Shaping a minibinder against the flagellar rod protein FlgB

A phenylalanine stood out from a helix of the target, with a tyrosine beside it and charged residues farther along the site. That target was FlgB, a flagellar basal body rod protein from a Planctomycetota bacterium, and the binder was an 82-residue helical design. Nothing here was measured: the structures were predicted, and each verdict on binding came from a computed assessment of their interfaces.

Target sequence: MDLFNQNIDLVSRMLSATTRRHEVIASNLANINVPNYRAREFRFDEAFERALTSGDVDRALNVTGEVVIDEDAPVKADGNSVRMDREFGKLQKNQLAFGFYAGILQQRLATMRRAISGNA

Starting binder: MSEEFEEYLKRLIKVIIKIEKMENINFSPMSRLNTLQKPFANPDSPESGEEMEKALEEIEKIVEEMVEEDKKEKKKKKKKKK

A model of the two together, with the target as the first chain:
């Protein structure tokens, strides 16, 4: 395993999580009118944060996340718990996270390019 | 440094988790957060590390304001239920 690539792999896991979360949000919206459908969420960030904070980088690299029922979403009269305003809020938050993670990845890659090319 | 990078990631994911847990999102703070993504999008600048640190500090400040406002809104909702 190449240790200097480990940091890139960490950010890549965070980016992948934003892509998975986007898919879950889109799926919820596609099912907004389905009776008894319960909104789902993708959980990754807390497990990743705990692993990273404990210094267990190998565990952080192995966090895959999971899709679970959004237990905080109120159930409507038809049994469906998807609300457009709630999903839109999650979409905005996820797009914000993606932008920050992508920027950090780009900065890390630019740093590597400078070191390889001798432009430092 | 590897340690500095890991610390950036720790700080950032903690901020993102705080944002994810909020139920009451104010438009103005979210717009300010979106504007702070521009320093992250210019990685080829020799000063990009300093710009990213300043942006992260401002992000942390904005999110703390949002957390306090979210707590106030949650207390209002609990009082209405009682």
């Amino acid at each position: 395993m190449d240790l200097f690539n480990q940091n890139i792999d960490l950010v890549s896991r965070m980016l992948s999580a934003t892509t998975r979360r986007h898919e879950v949000i889109a799926s919820n919206l596609a099912n907004i009118n389905v009776p008894n459908y319960r909104a789902r969420e993708f959980r990754f960030d807390e497990a990743f944060e705990r692993a990273l904070t404990s210094g267990d980088v190998d565990r952080a690299l192995n966090v895959t996340g999971e899709v679970v029922i959004d237990e905080d979403a109120p159930v409507k009269a038809d049994g469906n718990s998807v609300r457009m305003d709630r999903e839109f809020g999650k979409l905005q938050k996820n797009q914000l996270a993606f932008g920050f993670y992508a920027g950090i990845l780009q900065q890390r890659l630019a740093t590597m390019r400078r070191a390889i090319s001798g432009n430092a | 440094m590897s340690e500095e990078f890991e610390e950036y990631l720790k700080r950032l994911i903690k901020v993102i988790i705080k944002i994810e847990k909020m139920e009451n999102i104010n438009f103005s703070p979210m717009s300010r957060l979106n504007t702070l993504q521009k320093p992250f999008a210019n990685p080829d600048s020799p000063e990009s590390g300093e710009e990213m640190e300043k942006a992260l500090e401002e992000i942390e400040k904005i999110v703390e304001e949002m957390v306090e406002e979210d707590k106030k809104e949650k207390k209002k909702k609990k009082k209405k239920k009682k």

The phenylalanine was the target's F100, and all three binder helices touched it. Each step altered the best design so far, called the parent. Throughout, the changed residues belong to the binder, and the residues they touch belong to the target.

1. S2D altered the start of the binder's first helix, where serine only grazed N7. The change was predicted to be neutral, and the parent stayed. Aspartate met L3, hydrogen-bonded to N7 and formed a salt bridge with R108. Such bonds at the edge of a site may barely repay the loss of contact with water.

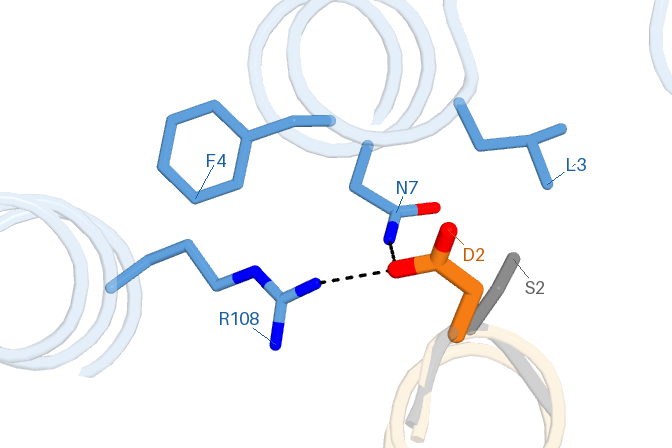
S2D, with the old side chain in gray, the new one in orange, and target L3, F4, N7 and R108 in blue. These views use one predicted model apiece and draw its polar contacts as dashes; the text counts only contacts that most of the models share.

2. I16K replaced a first-helix isoleucine that lay against A97 and Y101. It underperformed in silico and was dropped. Lysine kept A97 and paired with D45, but lost Y101 and came close to the positive R21. The salt bridge probably could not offset that repulsion and the missing aromatic contact.

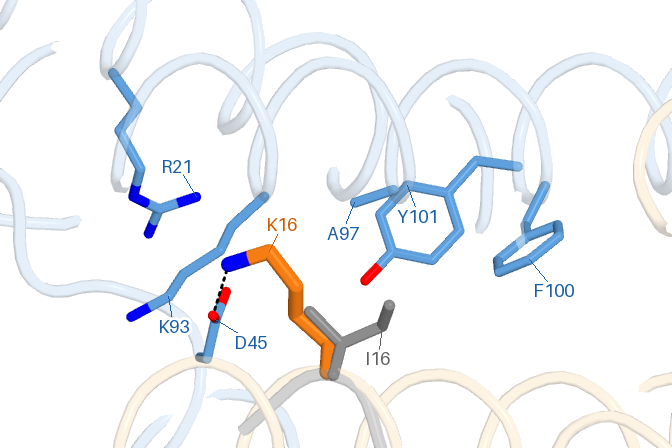
I16K among target R21, D45, K93, A97, F100 and Y101.

3. I17L+Q37N+S45P came next. Binder I17 had rested on D45, E46 and E49, and S45, in a loop, had brushed R114. Q37, in the second helix, had touched L96, G99 and F100 and hydrogen-bonded to the L96 backbone. The set was predicted to be deleterious and was discarded. Leucine kept the same partners, and proline gained Q107, A110 and a backbone bond to R114. The shorter asparagine no longer reached L96, a plausible cost, though it was not tested alone.

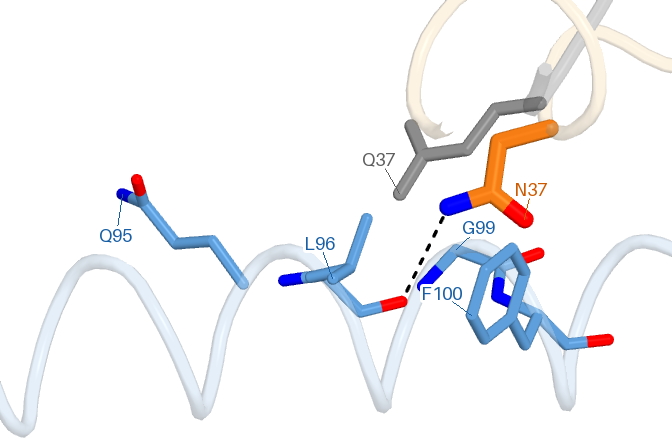
Q37N beside target Q95, L96, G99 and F100.

4. L12M+I13F+K14R changed three consecutive first-helix residues. L12 had contacted F100, Y101 and I104; I13 had contacted M14, D45 and E49; and K14 had leaned on E49. Binding was predicted to diminish, so the parent remained. Methionine lost Y101, phenylalanine traded D45 for F48, and arginine found no stable partner. Binder K21 also lost its salt bridge to E46, suggesting that the helix sat less well.

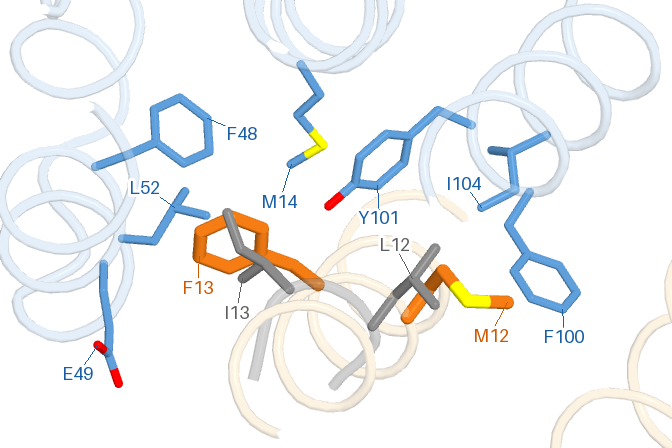
I13F and L12M with target M14, F48, E49, L52, F100, Y101 and I104.

5. F40S removed a second-helix ring that had covered F100, G103 and I104. This was predicted to be neutral and was not adopted. Serine merely skimmed Q107, while binder I16 picked up F100. Shifts elsewhere may have compensated, and the large ring seemed dispensable in this parent.

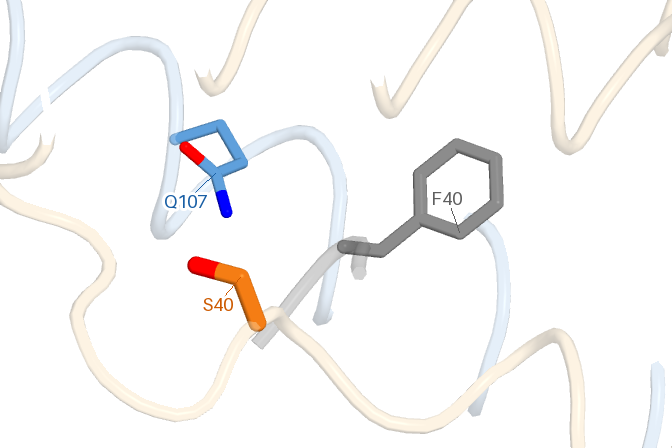
F40S near target Q107, with the old binder overlaid on the new pose.

6. I59G took away a third-helix side chain that touched F100. The variant underperformed in silico and was set aside. Glycine made no lasting contact, and binder L9 lost I104. Uncovering part of F100 probably hurt, and glycine also tends to loosen helices.

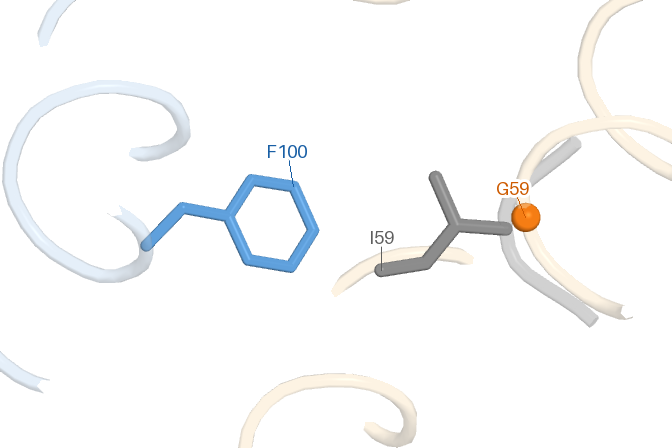
I59G opposite target F100.

7. L9F+N34F+F40L spanned the first two helices. L9 had sat against L10, V11, M14 and I104, N34 had scarcely reached L96, and F40 had covered F100, G103 and I104. The combination was predicted to boost binding and became the parent. Binder F9 gave up I104 but added F48, L52 and Y101, F34 lay on Q95 and L96, and L40 retained F100. Binder I13 also shifted toward Y101. Fuller burial of nonpolar surface was the likely reason, although no single change could claim the credit.

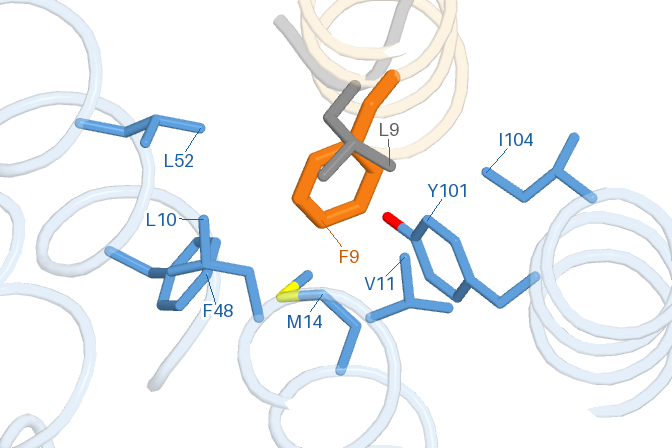
L9F amid target L10, V11, M14, F48, L52, Y101 and I104.

8. L12W+I13W+M22W introduced three tryptophans. L12 had touched F100, Y101 and I104, I13 now touched F48, E49 and Y101, and the loop residue M22 had a backbone bond to K93. The trio was predicted to be deleterious and was not kept. The K93 bond survived, but binder W12 lost Y101, and W13 swapped F48 and E49 for L10, M14 and L52. Binder F5 and F9 shed contacts too, as though the bulky rings had displaced the helix.

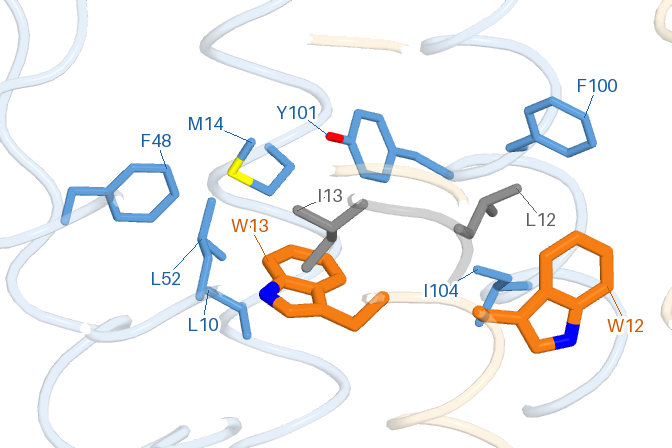
I13W and L12W with target L10, M14, F48, L52, F100, Y101 and I104.

9. E47L changed a glutamate in the loop before the third helix, where it had no persistent partner. It outperformed the parent in silico and was carried forward. Leucine settled against Q107 and hydrogen-bonded to it through the backbone. Binder L40 gained a backbone bond to Q107 as well, and P46 reached A110. A nonpolar side chain apparently helped seat the whole loop on the target helix.

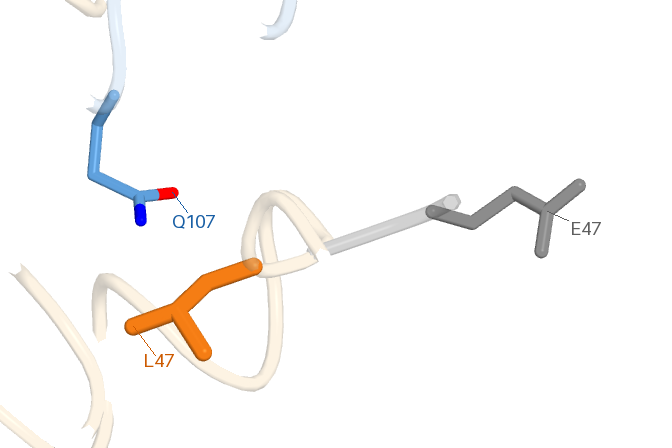
E47L at target Q107, with the old binder overlaid on the new pose.

10. M1A+I13M+S45T altered the terminal methionine on L3, the isoleucine on F48, E49 and Y101, and a loop serine now without a partner. Predicted binding diminished sharply, and the parent stood. Alanine and threonine made only glancing contacts, while binder M13 left all three former partners for L10 and L52. Binder F9 lost M14 and F48. Disturbed packing along the first helix seemed the likeliest cause, though the changes were not separated.

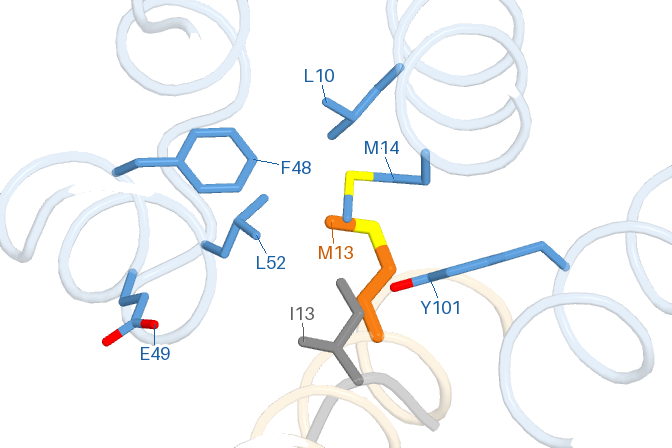
I13M among target L10, M14, F48, E49, L52 and Y101.

11. I13V+I16V+E57K shortened the isoleucine on F48, E49 and Y101 and the one on A97, F100 and Y101, and reversed a third-helix charge that had no partner. Together they were predicted to be neutral, leaving the parent in place. Binder V13 lost F48, V16 lost F100, and K57 stayed clear of the target. Both valines still touched Y101, so a smaller branched side chain may have preserved enough of the fit.

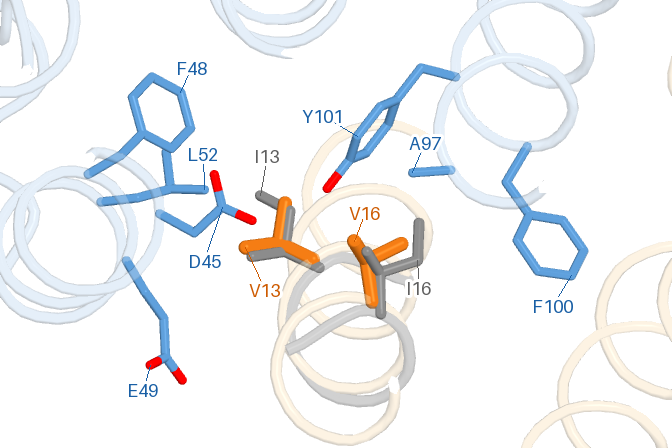
I13V and I16V with target D45, F48, E49, L52, A97, F100 and Y101.

12. L12N+P43V+I59Q changed the leucine on F100, Y101 and I104, a loop proline on Q106, and the isoleucine on F100. This set was predicted to be strongly deleterious and was abandoned. Valine added A110 and R113, and glutamine still touched F100, but asparagine kept only I104. Placing two polar amides where hydrocarbon had covered the aromatic rings probably outweighed anything gained in the loop.

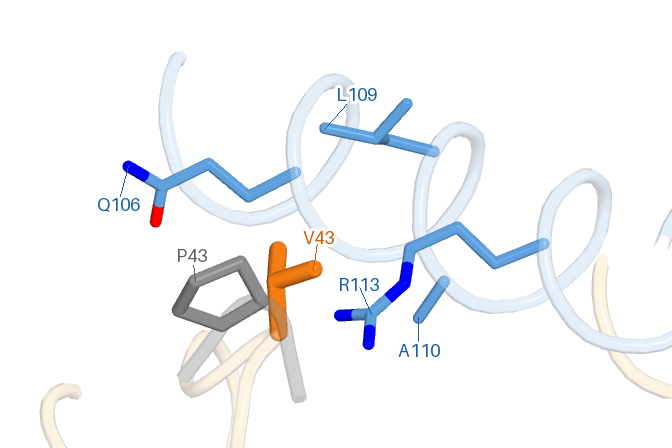
P43V beside target Q106, L109, A110 and R113.

13. L40N replaced the leucine that touched F100 and G103 and bonded through its backbone to Q107. It underperformed in silico and went no further. Asparagine retained only G103. Serine had been tolerated here in an earlier parent, so polarity alone was a poor explanation. The position may have mattered more once it helped hold Q107.

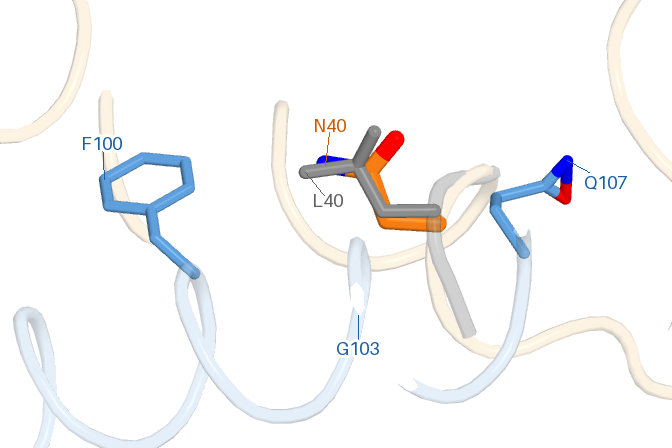
L40N with target F100, G103 and Q107.

14. L47F enlarged the loop leucine that lay against Q107 and bonded to it through the backbone. The change was predicted to diminish binding, so leucine stayed. The ring still touched Q107, but the backbone bonds to it from binder positions 40 and 47 vanished, as did the contact of binder P46 with A110. The loop seemed to need a particular shape as well as a nonpolar side chain.

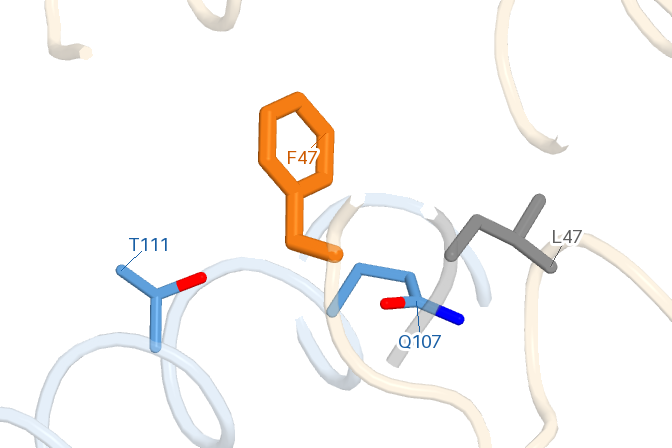
L47F near target Q107 and T111.

15. L36Y+P46S+L47N changed a second-helix leucine with no regular partner, the proline on A110 and the leucine on Q107. The result underperformed the parent in silico and was dropped. Tyrosine only brushed F100, neither polar loop residue held a contact, and binder L40 lost its bond to Q107. The loop had probably come unseated.

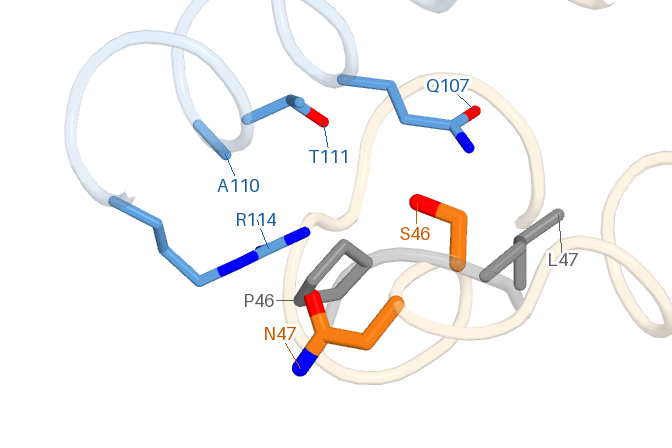
P46S and L47N with target Q107, A110, T111 and R114.

16. E6I+I17V+I25Q altered an unpaired first-helix glutamate, the isoleucine across D45, E46 and E49, and a loop isoleucine on K93. These changes were predicted to be deleterious and were not retained. Binder I6 gained L52, but V17 reached only D45, and Q25 left K93 to hover near D85 and R86. Reduced cover at both places may have outweighed the gain.

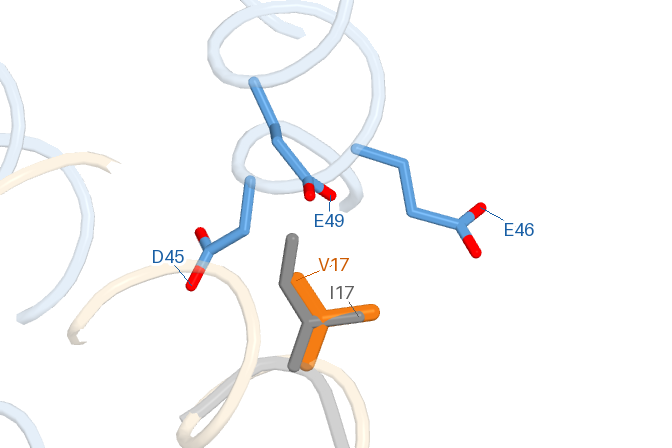
I17V facing target D45, E46 and E49.

17. I13V+I17F+A41V changed the isoleucine on F48, E49 and Y101, the isoleucine on D45, E46 and E49, and a second-helix alanine skimming G103 and Q106. Predicted binding diminished, and the parent was kept. Binder V13 held only Y101, V41 stayed marginal, and F17 exchanged E46 for M14. Binder K21 lost its salt bridge to E46. Since I13V had appeared in a neutral set, the ring was the more likely culprit, though this was unproven.

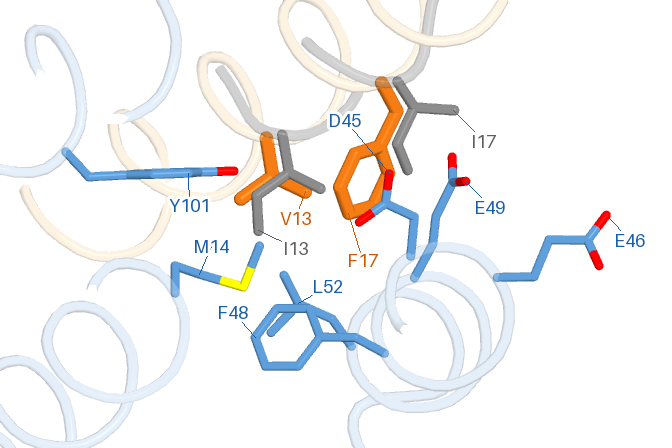
I17F and I13V with target M14, D45, E46, F48, E49, L52 and Y101.

18. S2L+I17H+I59L replaced the serine grazing N7 and R108, the isoleucine on D45, E46 and E49, and the isoleucine on F100. The variant underperformed in silico and was discarded. Binder L2 met L3 and R108, and L59 kept F100, but histidine touched only E46. It may have fitted the acidic patch less closely than isoleucine did.

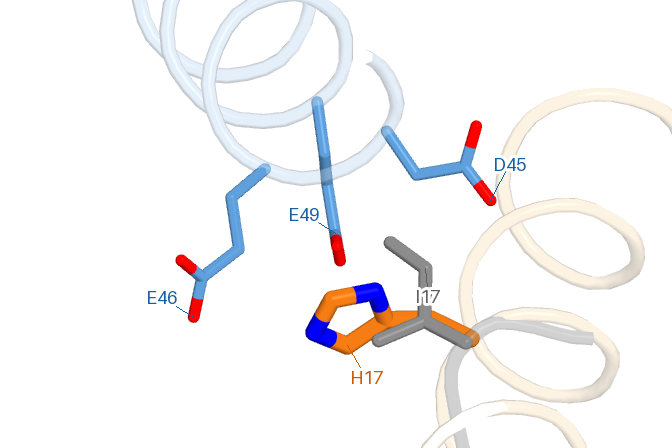
I17H facing target D45, E46 and E49.

19. E6Q+M22L+P46V changed the unpaired glutamate, the methionine whose backbone bonded to K93, and the proline on A110. The set was predicted to be beneficial and became the parent. The new glutamine hydrogen-bonded to target Q6 and N7, leucine preserved the K93 bond, and valine touched both A110 and R114. Binder S45 added a backbone bond to Q107, and F9 regained I104. Better anchoring at both the first helix and the loop was a plausible reason, with each change's share unknown.

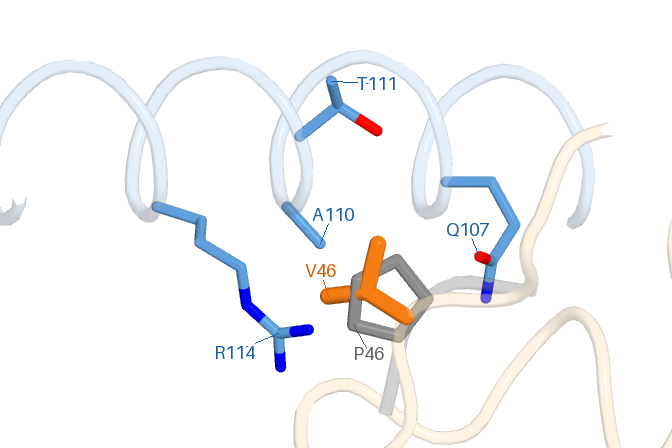
P46V beside target Q107, A110, T111 and R114.

The best design overall came from step 19 and carried E6Q+L9F+M22L+N34F+F40L+P46V+E47L. It far outperformed the starting binder in silico, and its interface was predicted with confidence.

Final binder: MSEEFQEYFKRLIKVIIKIEKLENINFSPMSRLFTLQKPLANPDSVLSGEEMEKALEEIEKIVEEMVEEDKKEKKKKKKKKK

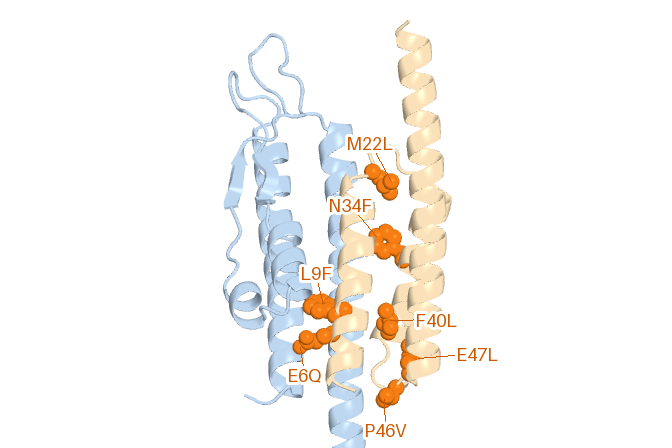
The final complex, with the target in pale blue, the binder in pale orange and the side chains that differ from the start as orange spheres.

Taken together, the predictions favored close nonpolar cover of the target's F100, Y101 and I104 and the neighboring patch around M14 and F48. Binder F5 and F9 supplied rings, while positions 12, 13, 16, 40 and 59 suited medium aliphatic side chains. Along the target's L96, the favored design kept a glutamine at 37 that could reach the backbone and carried a phenylalanine at 34.

At the polar margins, the models favored isoleucine at binder position 17 across the acidic patch, with binder E20 and K21 paired to target R21 and E46. They also favored leucine at 47, which accompanied backbone bonds to target Q107. Valine at 46 and glutamine at 6 were supported only as part of a set.

The predictions argued against lysine at 16, glycine at 59, asparagine at 40 and phenylalanine at 47. Less directly, they discouraged bulkier residues at 12 and 13, polar ones at 12, 46, 47 and 59, and the replacements tried at 17. Added salt bridges did not by themselves improve predicted binding, whereas snug packing and a well-seated loop accompanied the gains.